Scientist: Which surface does this antibody Fv cover on the YdaS family helix-turn-helix protein from Laribacter hongkongensis?

Target: MTLAEYFKKHRGRRVPMAKAMGIDPVYLSQMSCGSKPVPVHRALQIADLTQGEVSVSELRSDLSWLEVKVDFAQAAGHTPRRSLPVAD

Starting Fv: VH: EVQLVESGGGLVQPGGSLRLSCAASEITISKSNMRWVRQAPGKGLEWVSDIYDGGDTGYADSVKGRFSISRDNSKNTMYLQMSDLRAEDTAVYYCAREGGLRNRENVVWGQGTTVTVSS VL: DIQMTQSPASLSASVGDRVTISCQASQDVYDSLNWYQHKPGRAPKLLIFDASKLATGVPSRFSGSGSGTHFTLTISSLQPEDIATYYCLQQYGSKDTFGGGTKVEIK

The predicted pose of the binder on its target:
């Protein structure tokens, strides 16, 4: 789901999330509504804090390769299409 | 076509007040990310203030405490209330609609309104 | 506060020249950087967003590159209509900062 949809579904989570990320709640709102881009390290924080309800690929559609690498690191032994030493 | 028209600029004495307006057509202001940007004579662009569809606002340090951004949804208009005006606030003031989540590059600007702070 | 330094402050080039403008951030802004073109008497125009993405309707001779603290705007073949002042804008955090601008002129 989008970050904006997440905040509509879970009222009152914006300020606590911003505090956990160490950022101004206004900046989080700006990223949520698209007026500012979501840097990759912030996308990773948001995906973690939402337990995957807002994915990295939702926040950064240009980062689907990065999302595959994160899934591989967590799953251990999986072969992502692009980043493993063993070809598929 | 989405259009933004600024108004309310003029000549004002130091310490005075003005309210700038940004009237929008073909968009709903309450659902848009809006900003004010200014350019002083002979200077570059300077961000002034933002208002977001959730109602959150932001201000540059140079105007914080003196300027207030707001909107009137019934008039589909954004405002910049300027108080305690100073010579350095002399500028062309632009309003802009920022892009949204899936169209971040879709930015629309007004043509500007001139504020002159002088005795 | 994030400070943005543009260089050069002005440049003069011939039609057809490759032009490169630099923007330096005082801290990491990742890819949260835009480029604007501004002509006197006109509204600013977004050229490049998110460091390297070309805005719709902008000629392909414009390109952006960089991340972190160092960014460039490139005009591959300067045209007469490209006479303008170019600004970078950082959007990392709640406050925006423009660079000082680069005035581009034709020889």
């Amino acid at each position: 789901m989008t970050l904006a949809e997440y905040f509509k579904k879970h009222r009152g989570r914006r300020v606590p999330m911003a505090k956990a990320m160490g950022i101004d709640p206004v900046y989080l709102s700006q990223m949520s509504c698209g007026s500012k881009p979501v840097p990759v390290h912030r996308a990773l924080q948001i995906a973690d804090l939402t337990q995957g309800e807002v994915s990295v690929s939702e926040l950064r559609s240009d980062l689907s390769w990065l999302e595959v690498k994160v899934d591989f690191a967590q799953a251990a032994g999986h072969t992502p299409r692009r980043s493993l030493p063993v070809a598929d | 076509e989405v259009q933004l028209v600024e108004s309310g600029g003029g000549l004002v004495q130091p310490g005075g007040s003005l309210r700038l307006s940004c009237a929008a057509s073909e968009i709903t202001i309450s659902k848009s990310n809006m900003r004010w940007v200014r350019q002083a004579p002979g200077k570059g662009l300077e961000w002034v203030s933002d208002i977001y569809d959730g109602g959150d606002t932001g201000y540059a340090d140079s105007v914080k405490g003196r300027f207030s951004i707001s909107r009137d949804n019934s008039k589909n208009t954004m405002y910049l209330q300027m108080s305690d005006l100073r010579a350095e606030d002399t500028a062309v003031y632009y309003c802009a609609r920022e892009g949204g989540l899936r169209n971040r590059e879709n930015v629309v600007w007004g043509q500007g309104t001139t504020v002159t702070v002088s005795s | 506060d994030i400070q943005m330094t543009q260089s050069p402050a002005s440049l003069s080039a011939s039609v057809g020249d490759r032009v490169t403008i630099s923007c330096q951030a005082s801290q990491d802004v990742y890819d949260s950087l835009n480029w604007y073109q501004h002509k006197p008497g006109r509204a600013p125009k977004l050229l490049i967003f998110d460091a390297s993405k070309l805005a719709t309707g902008v000629p392909s001779r414009f390109s952006g590159s960089g991340s972190g603290t160092h960014f460039t705007l490139t005009i591959s073949s300067l045209q007469p209509e490209d006479i303008a002042t170019y600004y970078c804008l950082q959007q990392y955090g709640s406050k925006d900062t423009f660079g000082g601008g680069t005035k581009v002129e034709i020889k």

Colleague: Mainly a helix and the following loop, D24 to P39, flanked by R14, H41, R42 and R60. Antibody residues carry HC or LC, for heavy or light chain, and numbering is sequential along each chain. All structures and outcomes here are computed, not measured.

Scientist: What does the replacement HC D56L, in CDR-H2, do to binding?

Colleague: It sharply reduces predicted binding. The aspartate makes a salt bridge with R14 and a hydrogen bond to S29. Leucine can do neither, and no reliable pose emerges. The starting design remains our template, the best so far.

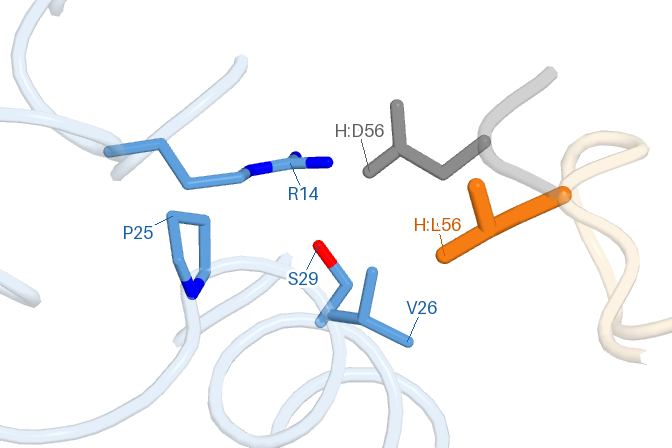
HC D56L near R14, P25, V26 and S29, with the old side chain gray, the new orange and target residues blue. In every panel, a dashed line is a polar contact in that particular model; only those that persist from model to model count as bonds in the text.

Scientist: Would HC Y52K with HC R102K hurt?

Colleague: Yes, badly, by prediction. HC Y52 lies against Q30, C33 and S35, and HC R102 pairs with E58. Lysine keeps the latter's charge but cannot mimic a ring. The placement becomes uncertain, so neither can be singled out.

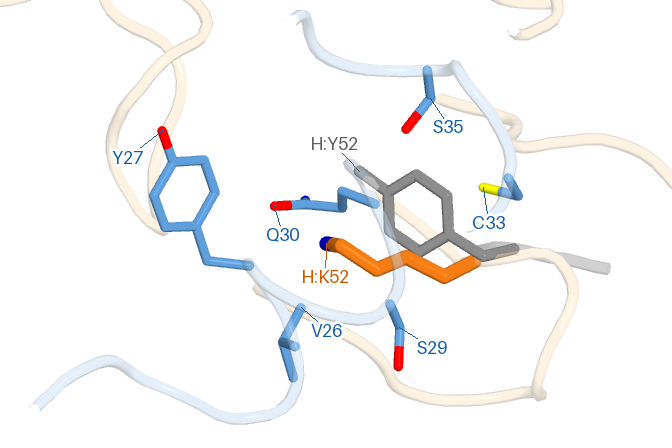
HC Y52K, overlaid on the template pose, near Q30, C33 and S35.

Scientist: Is LC Y30W, in CDR-L1, stronger or weaker?

Colleague: Stronger, as modelled. Both rings rest on P39 and H41, and the larger indole probably covers them better. This becomes the template.

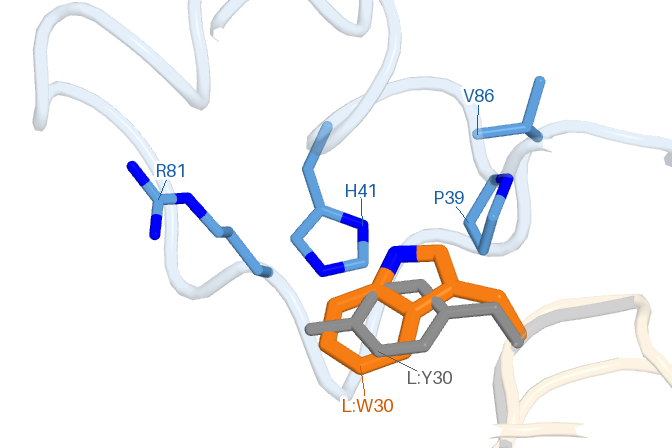
LC Y30W beside P39 and H41, with the old binder overlaid on the new pose.

Scientist: Which way does HC G54D move binding?

Colleague: Steeply downward, in the prediction. The glycine has no steady contact, and the aspartate only grazes R14 and S29, while LC S94 loses its backbone hydrogen bond to K36. A second acid so near HC D56 may be unfavorable.

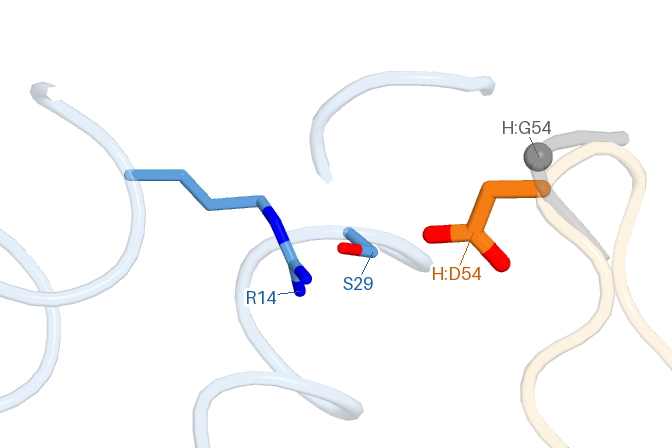
HC G54D near R14 and S29.

Scientist: How would you characterise HC R104L with LC D50Y, LC K53Y and LC D96N?

Colleague: Severely impaired predicted binding, with no trustworthy pose. In the template, HC R104 lies along G34, K36 and P37, and LC D50 touches P37. LC K53 and LC D96 form salt bridges with D62 and K36, which neutral side chains cannot maintain.

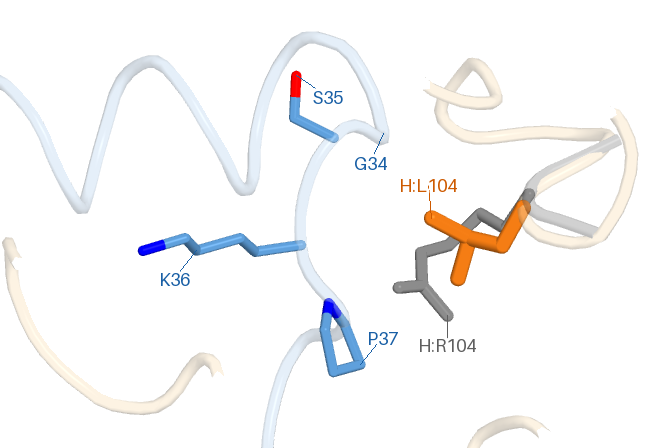
HC R104L, overlaid on the template pose, near G34 to P37.

Scientist: What follows from LC D28P, LC D31E, LC Y92D and LC G93Y?

Colleague: Much less binding is expected, and the pose is unresolved. LC D28 has no steady partner, but LC D31 pairs with R60, LC Y92 hydrogen-bonds to H41 and R42, and LC G93's backbone bonds to K36. Losing the ring or crowding the glycine site could contribute.

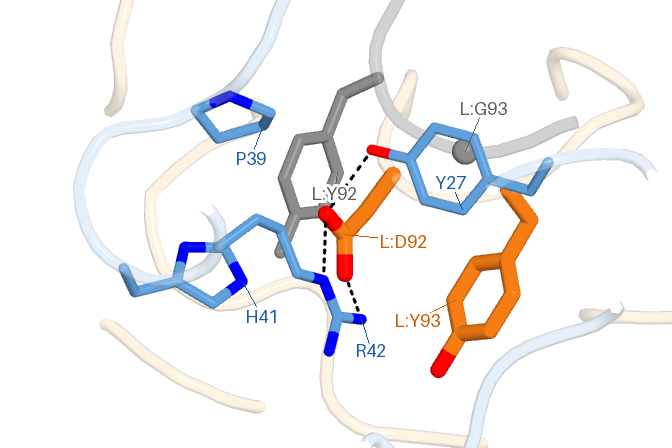
LC Y92D and LC G93Y near Y27, P39, H41 and R42.

Scientist: Would HC Y52S with HC D56L do harm?

Colleague: Yes, a large loss is predicted. Serine gives up the tyrosine's contacts with V26 and Q30. Leucine settles against V26 and S29, but the R14 salt bridge disappears, as do CDR-H3's hydrogen bonds to the C33 and G34 backbone.

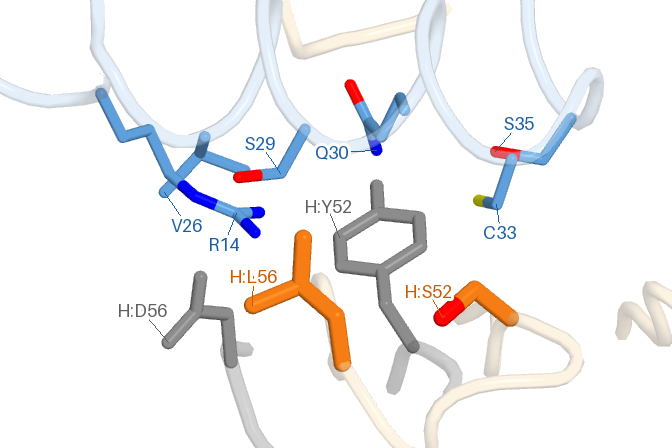
HC Y52S and HC D56L near R14, V26, S29 and Q30.

Scientist: Stronger or weaker with HC D50I, HC R102L, HC R104L and LC S94R?

Colleague: Far weaker, as computed, with no dependable placement. HC D50 only brushes Q30, but the leucines cannot reproduce the arginines' bonds to E58 and G34. LC S94, which hydrogen-bonds to D24, also becomes much bulkier.

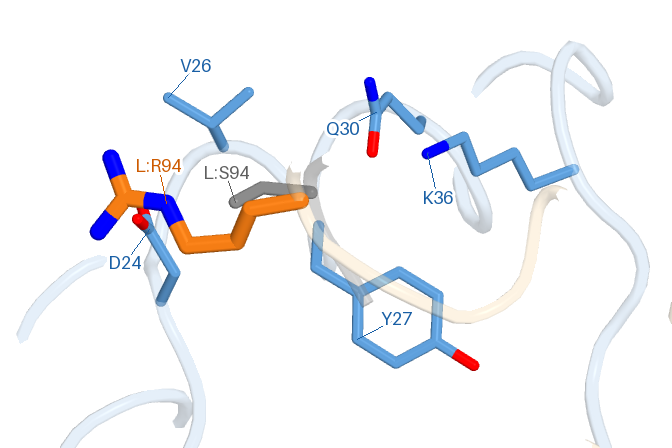
LC S94R, overlaid on the template pose, near D24, V26 and K36.

Scientist: In which direction do HC L101R and LC D28P take it?

Colleague: Predicted binding falls a long way. The leucine nestles against T2 and G34 and bonds backbone to backbone with C33. Arginine bonds to the S32 backbone instead, and HC R104 loses packing on G34 and K36. LC position 28 has no steady contact either way, though proline could affect its loop.

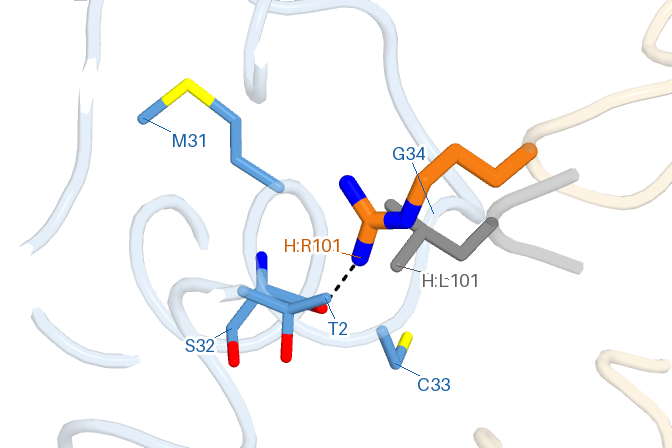
HC L101R near T2, S32, C33 and G34.

Scientist: How do HC N33Q, HC G99K, LC D31E and LC Q91A fare?

Colleague: Modelled binding is greatly impaired, and no clear pose forms. HC N33, HC G99 and LC Q91 sit around S35 and K36, where longer side chains may crowd and alanine may leave a gap. Glutamate keeps the charge facing R60 but changes its reach.

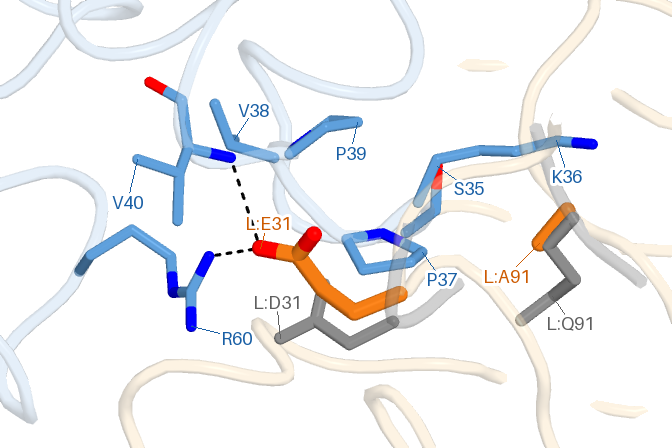
LC D31E and LC Q91A near K36, P37 and R60.

Scientist: What is the consequence of HC G100L with LC S94L?

Colleague: Heavily reduced predicted binding. HC position 100 hardly touches the target either way, while LC L94 keeps V26 but loses the hydrogen bond to D24. The pose shifts and CDR-H3 loses its bonds to C33 and G34, perhaps because of the added bulk.

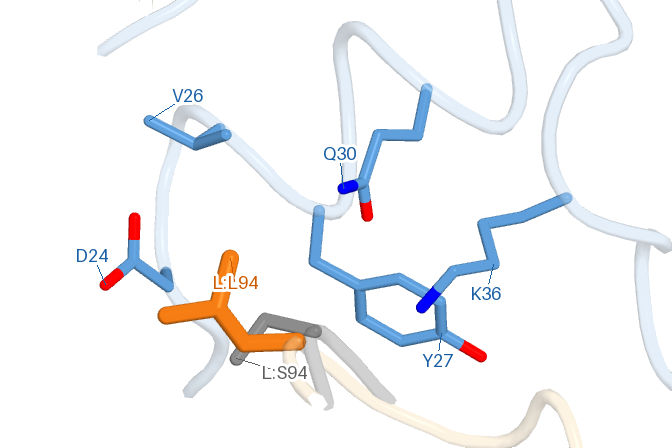
LC S94L near D24, V26 and K36.

Scientist: Would HC Y52L, HC R104S, LC Y92R and LC G93K hurt?

Colleague: Yes, they are predicted to hurt greatly, leaving the pose undetermined. They remove rings from Q30 and P39, shorten the side chain along G34 to P37, and put positive charges where K36 and R42 could repel them.

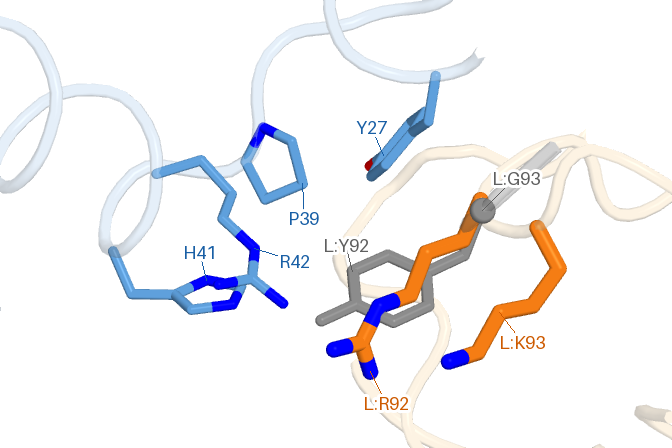
LC Y92R and LC G93K, overlaid on the template pose, near P39, H41 and R42.

Scientist: Is HC Y52S with LC Q91N stronger or weaker?

Colleague: Stronger, by prediction. Serine barely reaches S29, but HC D50 now hydrogen-bonds to Q30 and HC D56 touches V26, possibly using the vacated room. Asparagine still packs against K36, though LC S94 loses its bond there. Neither replacement earns sole credit, and both enter the template.

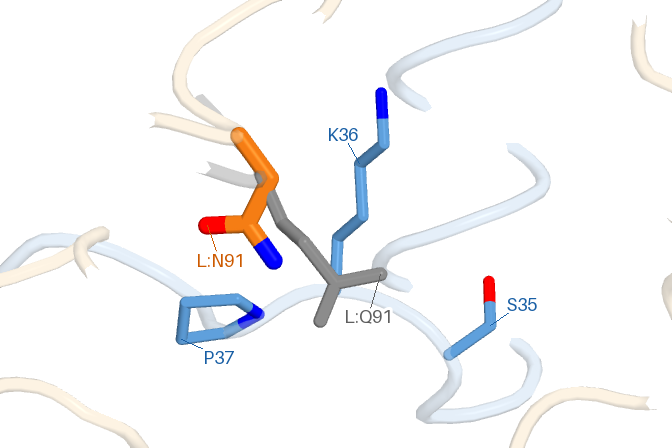
LC Q91N beside S35, K36 and P37.

Scientist: Which way does binding go with LC S32V?

Colleague: Sharply down, as modelled, with no credible pose. The serine only skims P37 and P39, so its contacts explain little. A branched side chain may not fit.

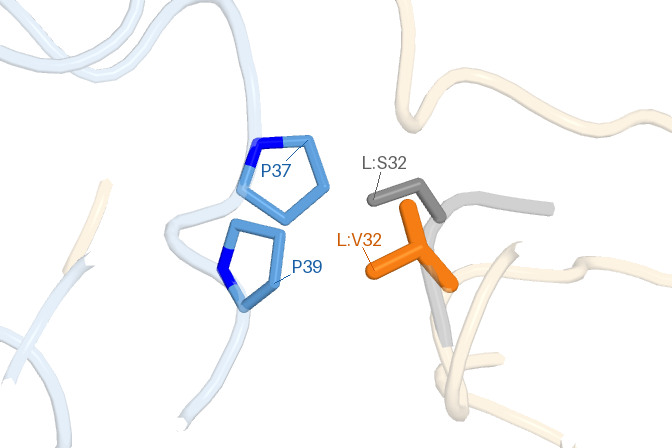
LC S32V near P37 and P39.

Scientist: How would you describe HC D53Q, HC D56S, HC L101D and HC R104H?

Colleague: Predicted binding is badly impaired, and the pose moves. Glutamine gains a hydrogen bond to the C33 backbone, but serine drops the R14 salt bridge, aspartate barely meets C33 and G34, and histidine keeps none of the arginine's steady contacts.

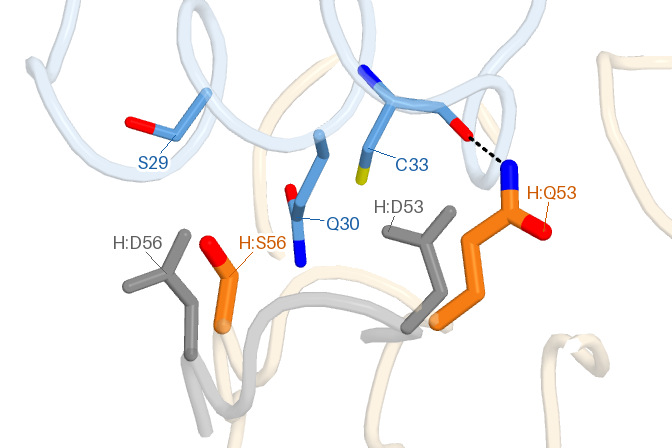
HC D56S and HC D53Q near S29, Q30 and C33, with the old binder overlaid on the new pose.

Scientist: What comes of HC D53F, HC T57V, HC R102T and HC R104T?

Colleague: A large drop in expected binding, without a settled pose. The first three positions have little target contact in this template. Threonine is probably too short to replace HC R104 along G34 and P37, though no variant tests that position alone.

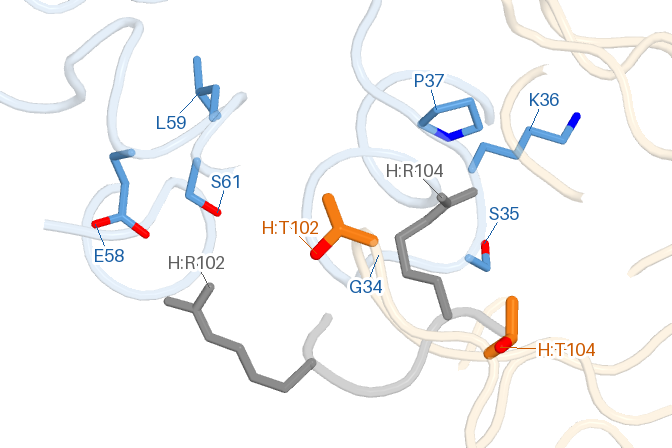
HC R104T and HC R102T, overlaid on the template pose, near G34 to P37 and E58.

Scientist: Would HC G54D, HC D56L, HC G58A and HC E98L hurt?

Colleague: No, they are predicted to help. HC D54 takes over the bonds to R14 and S29, while HC L56 packs against P25 and V26. Alanine grazes V26, and HC L98 touches S35 as the glutamate does. The first two each fare poorly alone, so they plausibly complement each other, although the accompanying replacements and newer template may matter too. All four are kept.

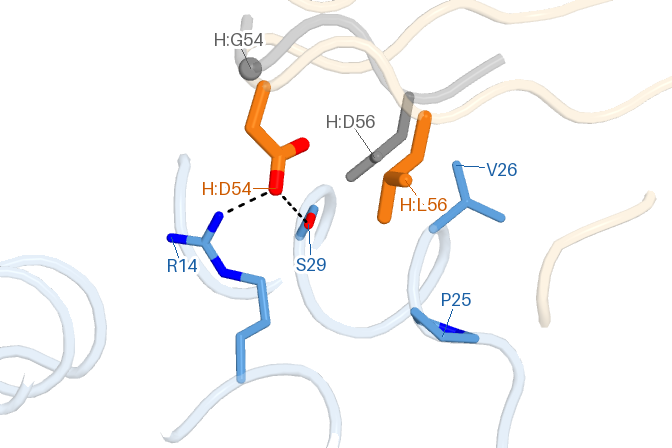
HC D56L and HC G54D near R14, P25, V26 and S29.

Scientist: Which design is best overall?

Colleague: That variant, with far better predicted binding than the start and a confidently modelled interface. It carries HC Y52S, G54D, D56L, G58A and E98L, plus LC Y30W and Q91N.

Its sequence: VH: EVQLVESGGGLVQPGGSLRLSCAASEITISKSNMRWVRQAPGKGLEWVSDISDDGLTAYADSVKGRFSISRDNSKNTMYLQMSDLRAEDTAVYYCARLGGLRNRENVVWGQGTTVTVSS VL: DIQMTQSPASLSASVGDRVTISCQASQDVWDSLNWYQHKPGRAPKLLIFDASKLATGVPSRFSGSGSGTHFTLTISSLQPEDIATYYCLQNYGSKDTFGGGTKVEIK

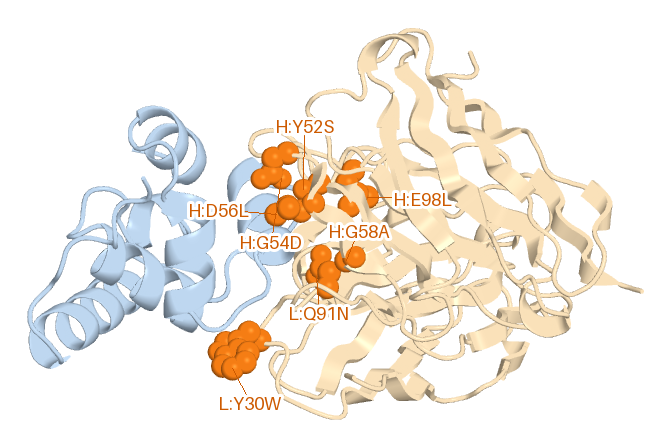
The final complex, target pale blue and binder pale orange, with side chains that differ from the start as orange spheres.

Scientist: So what does this target want?

Colleague: The predictions favor a single CDR-H2 aspartate facing R14 and S29, best at HC 54 with leucine at HC 56 covering P25 and V26, and serine at HC 52. They favor aromatic rings at LC 30 and LC 92 over P39 and H41, and HC L101 and HC R104 along C33 to P37. The best design also keeps LC D96, LC D31 and LC K53 opposite K36, R60 and D62.

They disfavor leaving R14 without an acid, having acids at both HC 54 and HC 56, and putting valine at LC 32. Bulk at HC 99, HC 100, LC 93 or LC 94 also looks risky, though that evidence comes only from combined replacements.